Engineer: Which surface of the target does the binder cover?

Analyst: The exposed edge of a β-sheet, with neighbouring loops and part of a helix, on a DUF7882 domain-containing protein from Plantibacter. Every structure and every effect on binding here is computed from a model of the interface, not measured.

Engineer: The target is: MGFLRLGALRSQVDDQTLAQLEHVILTRMLDDQSFRLQLHRGRFHSSEPVTVSPEQPIVFAFDAEFEPPIDERMAAEMLEEIEITGGLHVVVA

The starting design, a 91-residue minibinder, is: MSLEELARRRLRVRIIAPSAAGSERSILRFVAQLLERRDEGAGLSAEEFARAVLDYIEEEFGAELPFDEEERRQLLAIFRDSYDRLARARQ

In silico complex, binder last:
């Protein structure tokens, strides 16, 4: 279990999901394009949405020795959700 | 392979920052400088390495990314483990 920091947002995140998020976020930041991110932890816990932008520091801290391989179809679906809606919803834990 | 590239592969923490297309590279350069000083004969334990890297990150980003105690413990553990692996890889 690694963790994600994005401004005031803090969440423990499994390394696979964290790697997917890193990939998607880096892809968007190369194009200088922001989006809204909301993390969902079960039925009762959703983070407040945060803006992921070139203006905010982000920390990815992985627990695994190496980053997990990227699921390219999932990454494409995540990028498409951002393109269509301006946001991304991710279930953690 | 350069010390920066080795650090990039082994330092299991990534920081992306806005002022900062170079800020991740700044962290990697700092780590490379620590390792270079160690190679030149300065003593550097895993504990000293981990503390130095965390102190650098908190100095550079702590106002916008304050870490809590659990996060600090996780980062220190990650950096100590990264240092041990870096030391083995260089032998």
């Amino acid at each position: 279990m690694g963790f994600l920091r994005l401004g005031a947002l803090r969440s423990q995140v499994d390394d696979q999901t964290l790697a997917q998020l890193e990939h998607v976020i880096l892809t968007r930041m190369l194009d200088d394009q922001s989006f809204r991110l909301q993390l969902h932890r079960g039925r009762f816990h959703s983070s407040e949405p945060v803006t992921v932008s070139p203006e905010q520091p982000i920390v990815f801290a992985f627990d695994a020795e190496f980053e997990p391989p990227i699921d390219e179809r999932m990454a494409a679906e995540m990028l498409e959700e951002i393109e269509i809606t301006g946001g991304l919803h991710v279930v953690v834990a | 392979m350069s010390l920066e590239e080795l650090a990039r592969r082994r330092l299991r923490v990534r920081i992306i920052a806005p002022s900062a297309a170079g800020s991740e590279r700044s962290i990697l350069r700092f780590v490379a400088q620590l390792l270079e000083r160690r190679d030149e004969g300065a003593g550097l334990s895993a504990e000293e390495f981990a503390r130095a890297v965390l102190d650098y990150i908190e100095e550079e980003f702590g106002a916008e990314l304050p870490f809590d105690e659990e996060e600090r413990r996780q980062l220190l553990a990650i950096f100590r483990d990264s240092y041990d692996r870096l030391a083995r890889a260089r032998q």

Each variant changes the current lead, initially this design. What about R12→Q, L65→K and E71→M? Binder loop residue R12 hydrogen-bonds to the target's F62–A64 backbone, loop residue L65 rests on target R5, P57 and V59, and E71, in helix 4, forms salt bridges with target R5 and R10.

Analyst: That variant is far inferior by the score, and its placement is uncertain. Losing an acid and adding a lysine near two target arginines probably creates a charge mismatch.

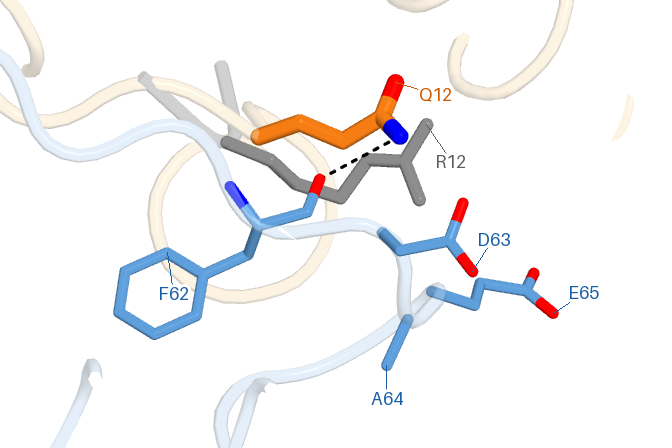
R12→Q beside target F62, D63, A64 and E65, with the old side chain gray, the new one orange and the target blue. Dashes in these pictures mark polar contacts in a single prediction; the text goes by what most predictions agree on, which may be fewer bonds.

Engineer: And R14→V, E64→D and L75→G? R14, on the binder's strand, pairs with target E22 and E67. Loop residue E64 touches target P57, and L75, in helix 4, meets target F3.

Analyst: Far inferior too, with no reliable docking. Valine cannot form salt bridges, and glycine removes a hydrophobic side chain and may loosen the helix.

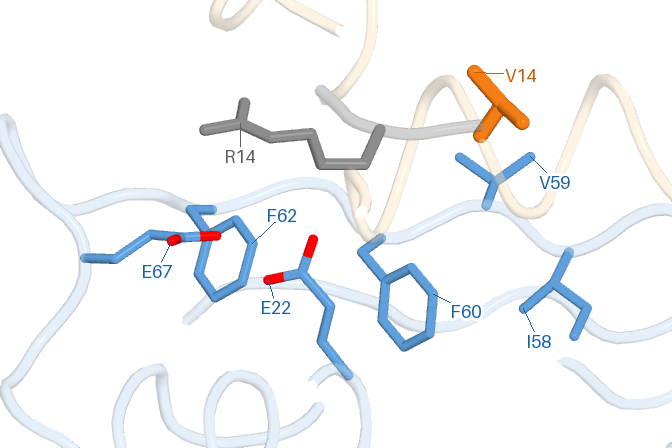
R14→V, overlaid on the earlier pose, near target E22, F60 and E67.

Engineer: Suppose R14→S accompanies E71→Q, at the two positions bridging to target E22 and E67, and to R5 and R10?

Analyst: The score rates it inferior. No dependable pose emerges, perhaps because both charge pairings disappear together.

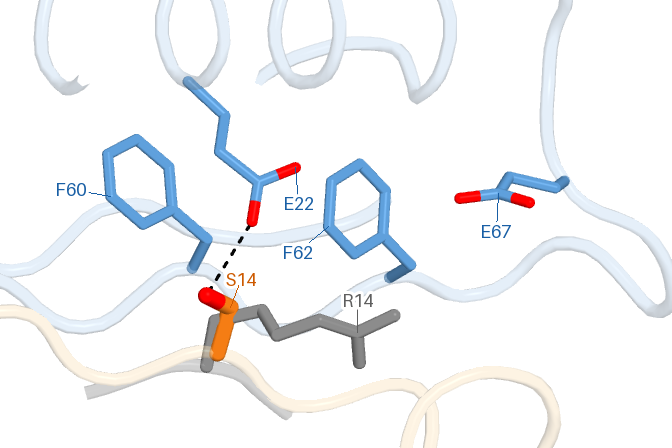
R14→S near target E22, F60, F62 and E67.

Engineer: How about R12→S, L65→K and R85→E? R12 lies along target F62–E65, L65 covers target V59, and R85, in helix 4, touches target E65.

Analyst: It comes out far inferior, without a settled position. Glutamate could repel target E65, while lysine suits a nonpolar patch poorly.

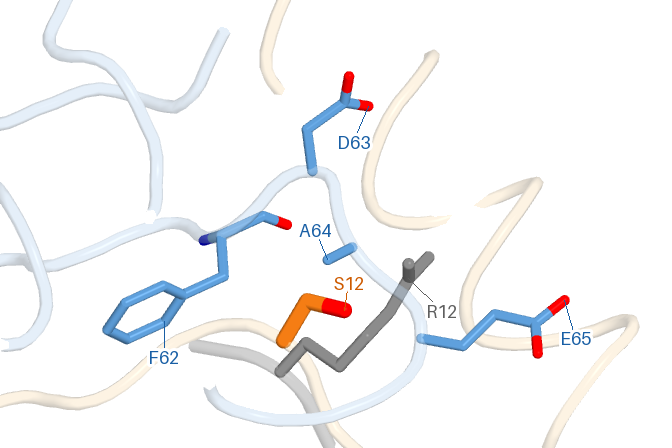
R12→S beside target F62, D63, A64 and E65.

Engineer: Next, R14→K and A77→R. R14 has its two salt bridges, while A77, in helix 4, has no lasting target contact.

Analyst: This one is superior by the score and becomes the current lead. K14 keeps the bridge to target E22 and the backbone bond to F60, though it loses E67. R77 adds a bridge to target D63, a plausible source of the gain, although neither change is seen alone.

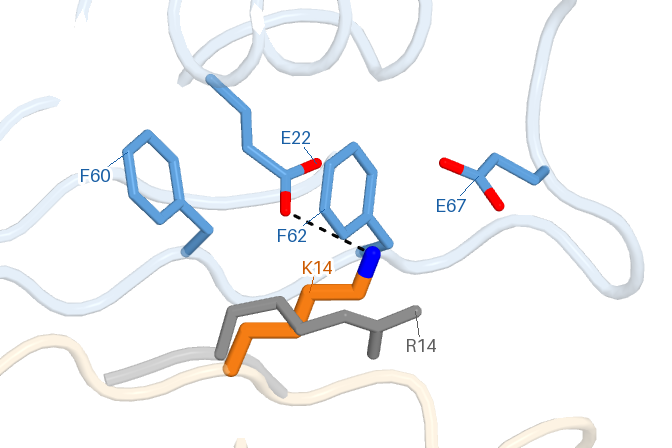
R14→K near target E22, F60, F62 and E67.

Engineer: What of R10→Y, R38→E, P66→E and A87→V? Binder R10, in helix 1, grazes target E65, and the backbone of loop residue P66 bonds to target R5. R38 and A87, in helices 2 and 4, make no regular contact.

Analyst: Superior again, so all four carry forward. Binder E66 bonds through its backbone to both target R5 and R10, Y10 brushes target F66, and K14 settles against target F60. Binder D81 also no longer sits close to the like-charged target D63. An acid may suit the arginine-rich patch, but the credit cannot be divided.

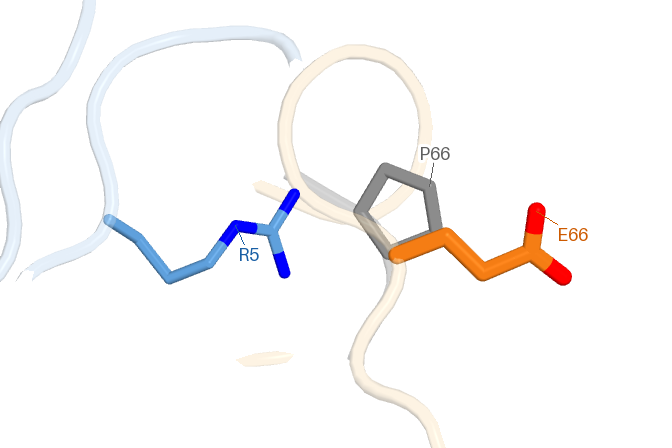
P66→E beside target R5.

Engineer: Then E71→Q with R77→Q? The old residues bridge to target R5 and R10, and to D63, respectively.

Analyst: By the score, far inferior. Q71 still touches target F3 and R10, but all three bridges vanish and Q77 loses contact. Glutamine is nearly glutamate's shape, which suggests that charge matters at one or both positions.

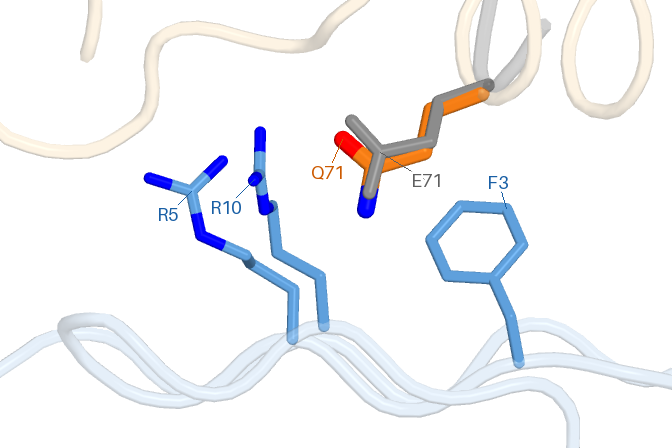
E71→Q near target F3, R5 and R10.

Engineer: Consider A17→L, F30→V and D81→T. Loop residue A17 skims target P57, whereas F30, in helix 2, and D81, in helix 4, hold no contact.

Analyst: The score is about level, so the current lead stays. L17 presses on target P57 as binder L65 leaves it, and binder I78 gains target F62. These shifts may offset each other.

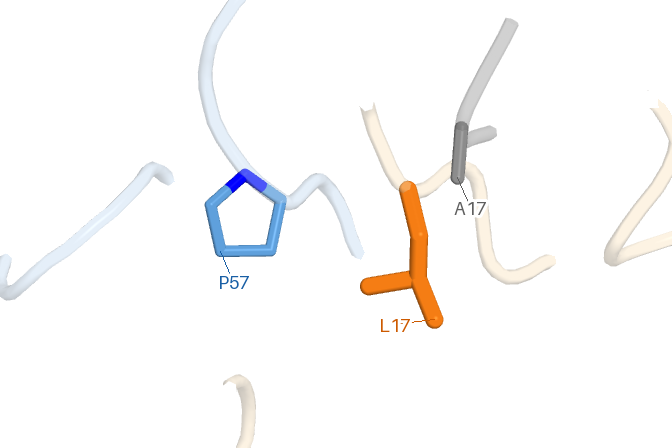
A17→L beside target P57.

Engineer: What happens with S19→N, L65→M and E71→M? Loop residue S19 has no stable partner, L65 lies on target P57 and V59, and E71 holds both target arginines.

Analyst: The result is far inferior, and the model cannot place it reliably. Methionine keeps position 65 nonpolar, so the lost charge at 71 is the likelier cause.

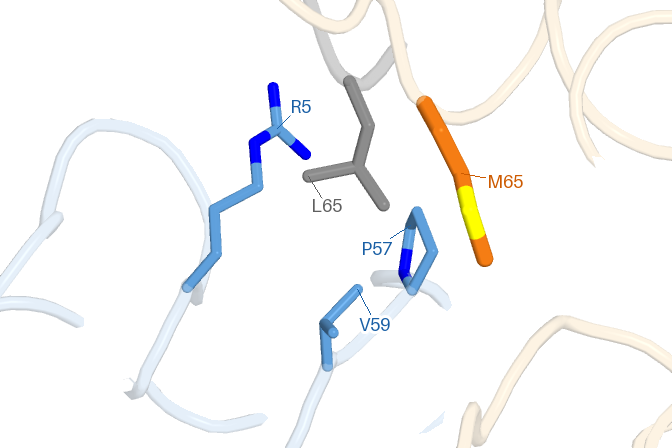
L65→M near target R5, P57 and V59.

Engineer: Take R12→E, L65→V, I78→K and R85→H. R12 touches target F62 and E67, L65 meets P57 and V59, I78 in helix 4 covers A61, and R85 reaches E65.

Analyst: Far inferior by the score, despite new hydrogen bonds from K78 to the target's F62 backbone and from H85 to E65. E12 keeps its backbone bond but brings negative charge against target E65, while V65 loses V59 and K78 loses A61. The new bonds probably cannot repay those costs.

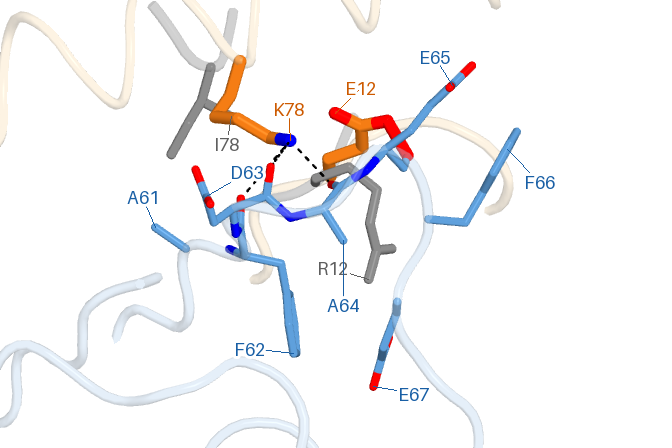
R12→E and I78→K along target A61 through E67.

Engineer: And K14→R, L65→Y and E71→Q? K14 pairs with target E22, L65 sits on P57 and V59, and E71 bridges to R5 and R10.

Analyst: This also scores as far inferior. R14 bridges to target E67 instead of E22. Y65 bonds to the target's G7 and P57 backbone but leaves V59, and Q71 retains only F3. Again, added hydrogen bonds seem not to replace the lost charge pairs.

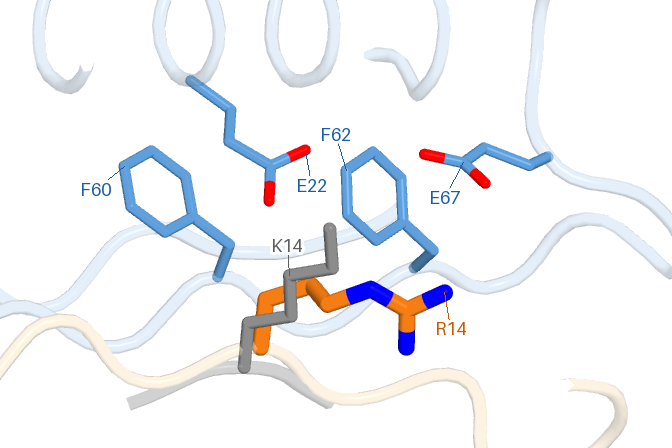
K14→R near target E22, F60, F62 and E67.

Engineer: What about K14→Y, P18→M, F67→D and R85→E? K14 contacts target E22 and F60, and R85 contacts E65. In the binder's loops, P18 lightly meets target P54, and F67 grazes R5 and V59.

Analyst: It ranks far inferior, with an unresolved pose. Two positive charges facing target acids are gone, and aspartate replaces a ring that may support the binder's fold. Any of these could contribute.

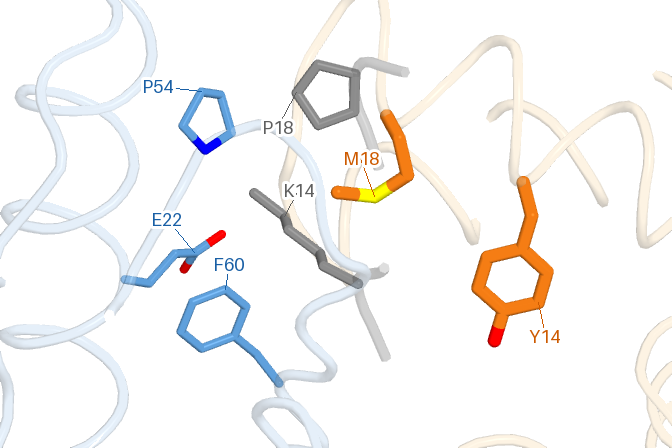
K14→Y and P18→M, overlaid on the earlier pose, near target E22, P54 and F60.

Engineer: Now A21→P, S23→A and E64→Q. A21 and S23, early in helix 2, have no persistent contact, and E64 touches target P57.

Analyst: The score finds this superior, making it the current lead. Q64 stays on P57, and the other two still make no contact. Nearby, binder P18 gains target M29 and S19 bonds to the target's P54 backbone. Proline may steady the helix start and position that loop. The gain comes despite losing K14's salt bridge and the contacts of binder I15 with target V59 and L65 with P57.

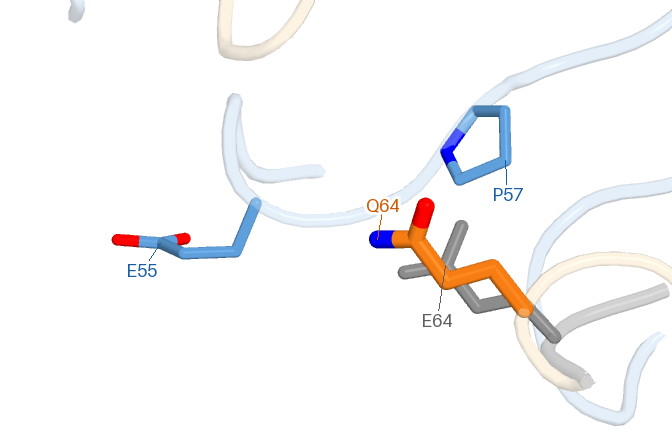
E64→Q near target E55 and P57.

Engineer: How do L6→E, E60→R and Q74→S fare? L6 and E60, in helices 1 and 3, have no target partner. Q74, in helix 4, touches target F3 and hydrogen-bonds to Q12 and the M1 backbone.

Analyst: They are inferior by the score. S74 keeps F3 but loses both bonds, presumably because it is too short. E6 and R60 make no contact, though E6 could disturb the binder's fold.

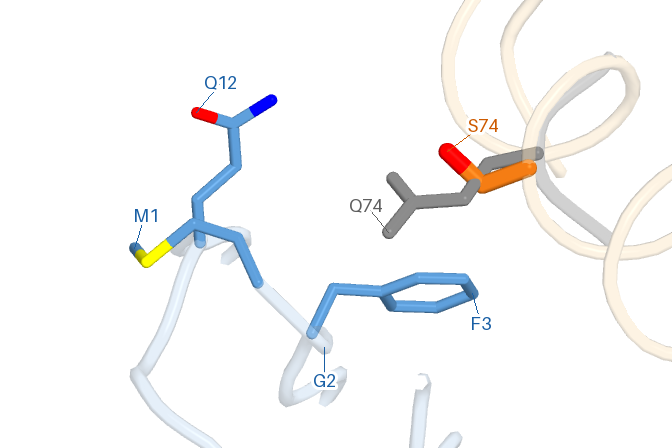
Q74→S near target M1, G2, F3 and Q12.

Engineer: And A20→E, in a loop, with D81→T, in helix 4? Neither old residue holds a target contact.

Analyst: The score hardly moves, and neither is kept. Binder S19 picks up target E55, but the new side chains engage nothing, which may explain the tie.

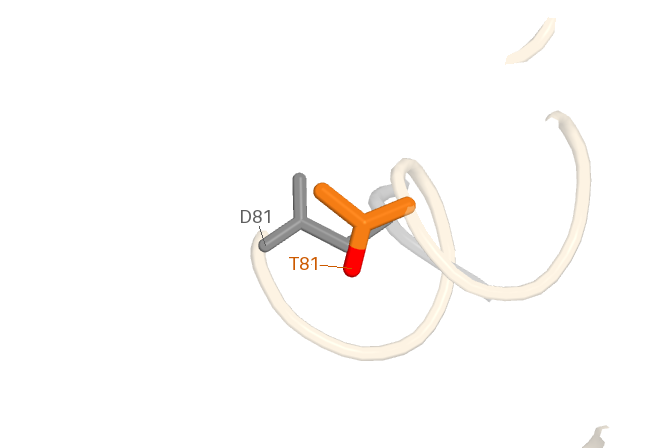
D81→T, with no target residue close enough to draw.

Engineer: What about S45→T and A63→G, in loops, with E60→R in helix 3? These also lack steady target partners.

Analyst: Essentially even, so the current lead stands. The new residues make no contact, though binder L65 regains target P57. E60→R looks tolerated here, pointing to Q74→S or L6→E for the earlier decline.

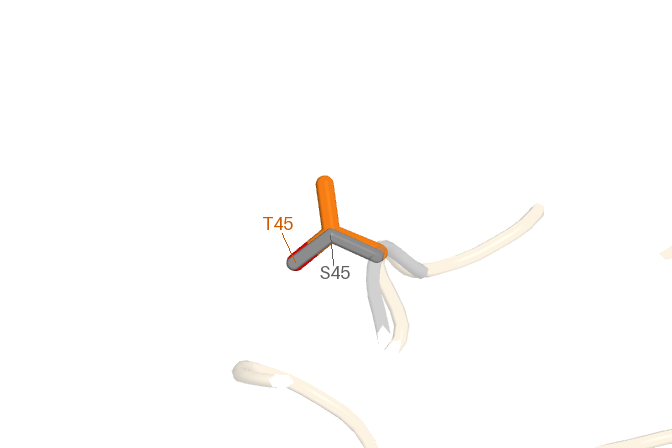
S45→T, with no target residue near enough to show.

Engineer: Then R12→Y, I16→T, E71→R and R85→E? R12 lies against target F62 and F66. I16, on the strand, nestles among target I25, L26, M29 and F60. E71 pairs with target R5 and R10, and R85 touches E65.

Analyst: Far inferior by the score, with no trustworthy placement. Both charge reversals would face like charges, and threonine puts a hydroxyl into a hydrophobic patch.

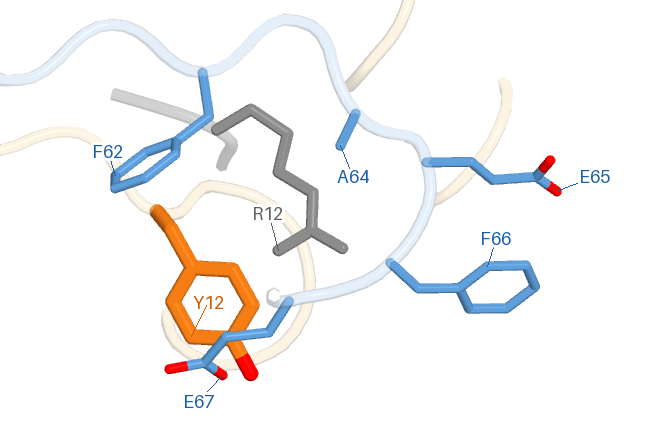
R12→Y, overlaid on the earlier pose, near target F62, A64, E65, F66 and E67.

Engineer: Which design is best overall?

Analyst: The current lead, carrying R10→Y, R14→K, A21→P, S23→A, R38→E, E64→Q, P66→E, R77 in place of A77, and A87→V. It is far superior to the start by the score, with a confidently predicted interface.

Its sequence is: MSLEELARRYLRVKIIAPSAPGAERSILRFVAQLLEREDEGAGLSAEEFARAVLDYIEEEFGAQLEFDEEERRQLLRIFRDSYDRLVRARQ

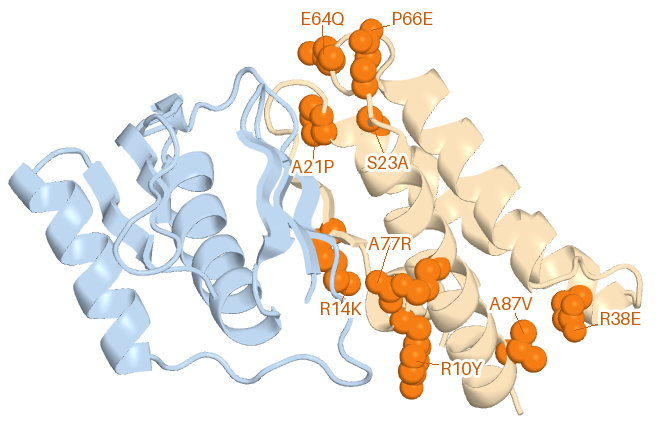
The final complex, target pale blue and binder pale orange, with changed side chains as orange spheres.

Engineer: So what does this target want from a binder?

Analyst: The predictions favor backbone pairing from binder positions 12, 14 and 16 to target F62, F60 and I58, extended by S19 bonding to P54. They favor nonpolar side chains at binder I16 against the target helix, L65 and F67 on V59, L75 on F3, and I78 on A61.

Around these, they favor complementary charges: binder D68 and E71 facing the target's arginines, and R12, K14, R77 and R85 on its acidic side. Position 74 seems to need a polar side chain long enough to reach target Q12.

Because changes come in groups, each assignment is an inference. Still, every variant replacing binder R12, L65, E71 or R85 is inferior. The predictions argue against neutralizing E71, placing acids beside target E65, or trading nonpolar contacts and salt bridges for extra hydrogen bonds.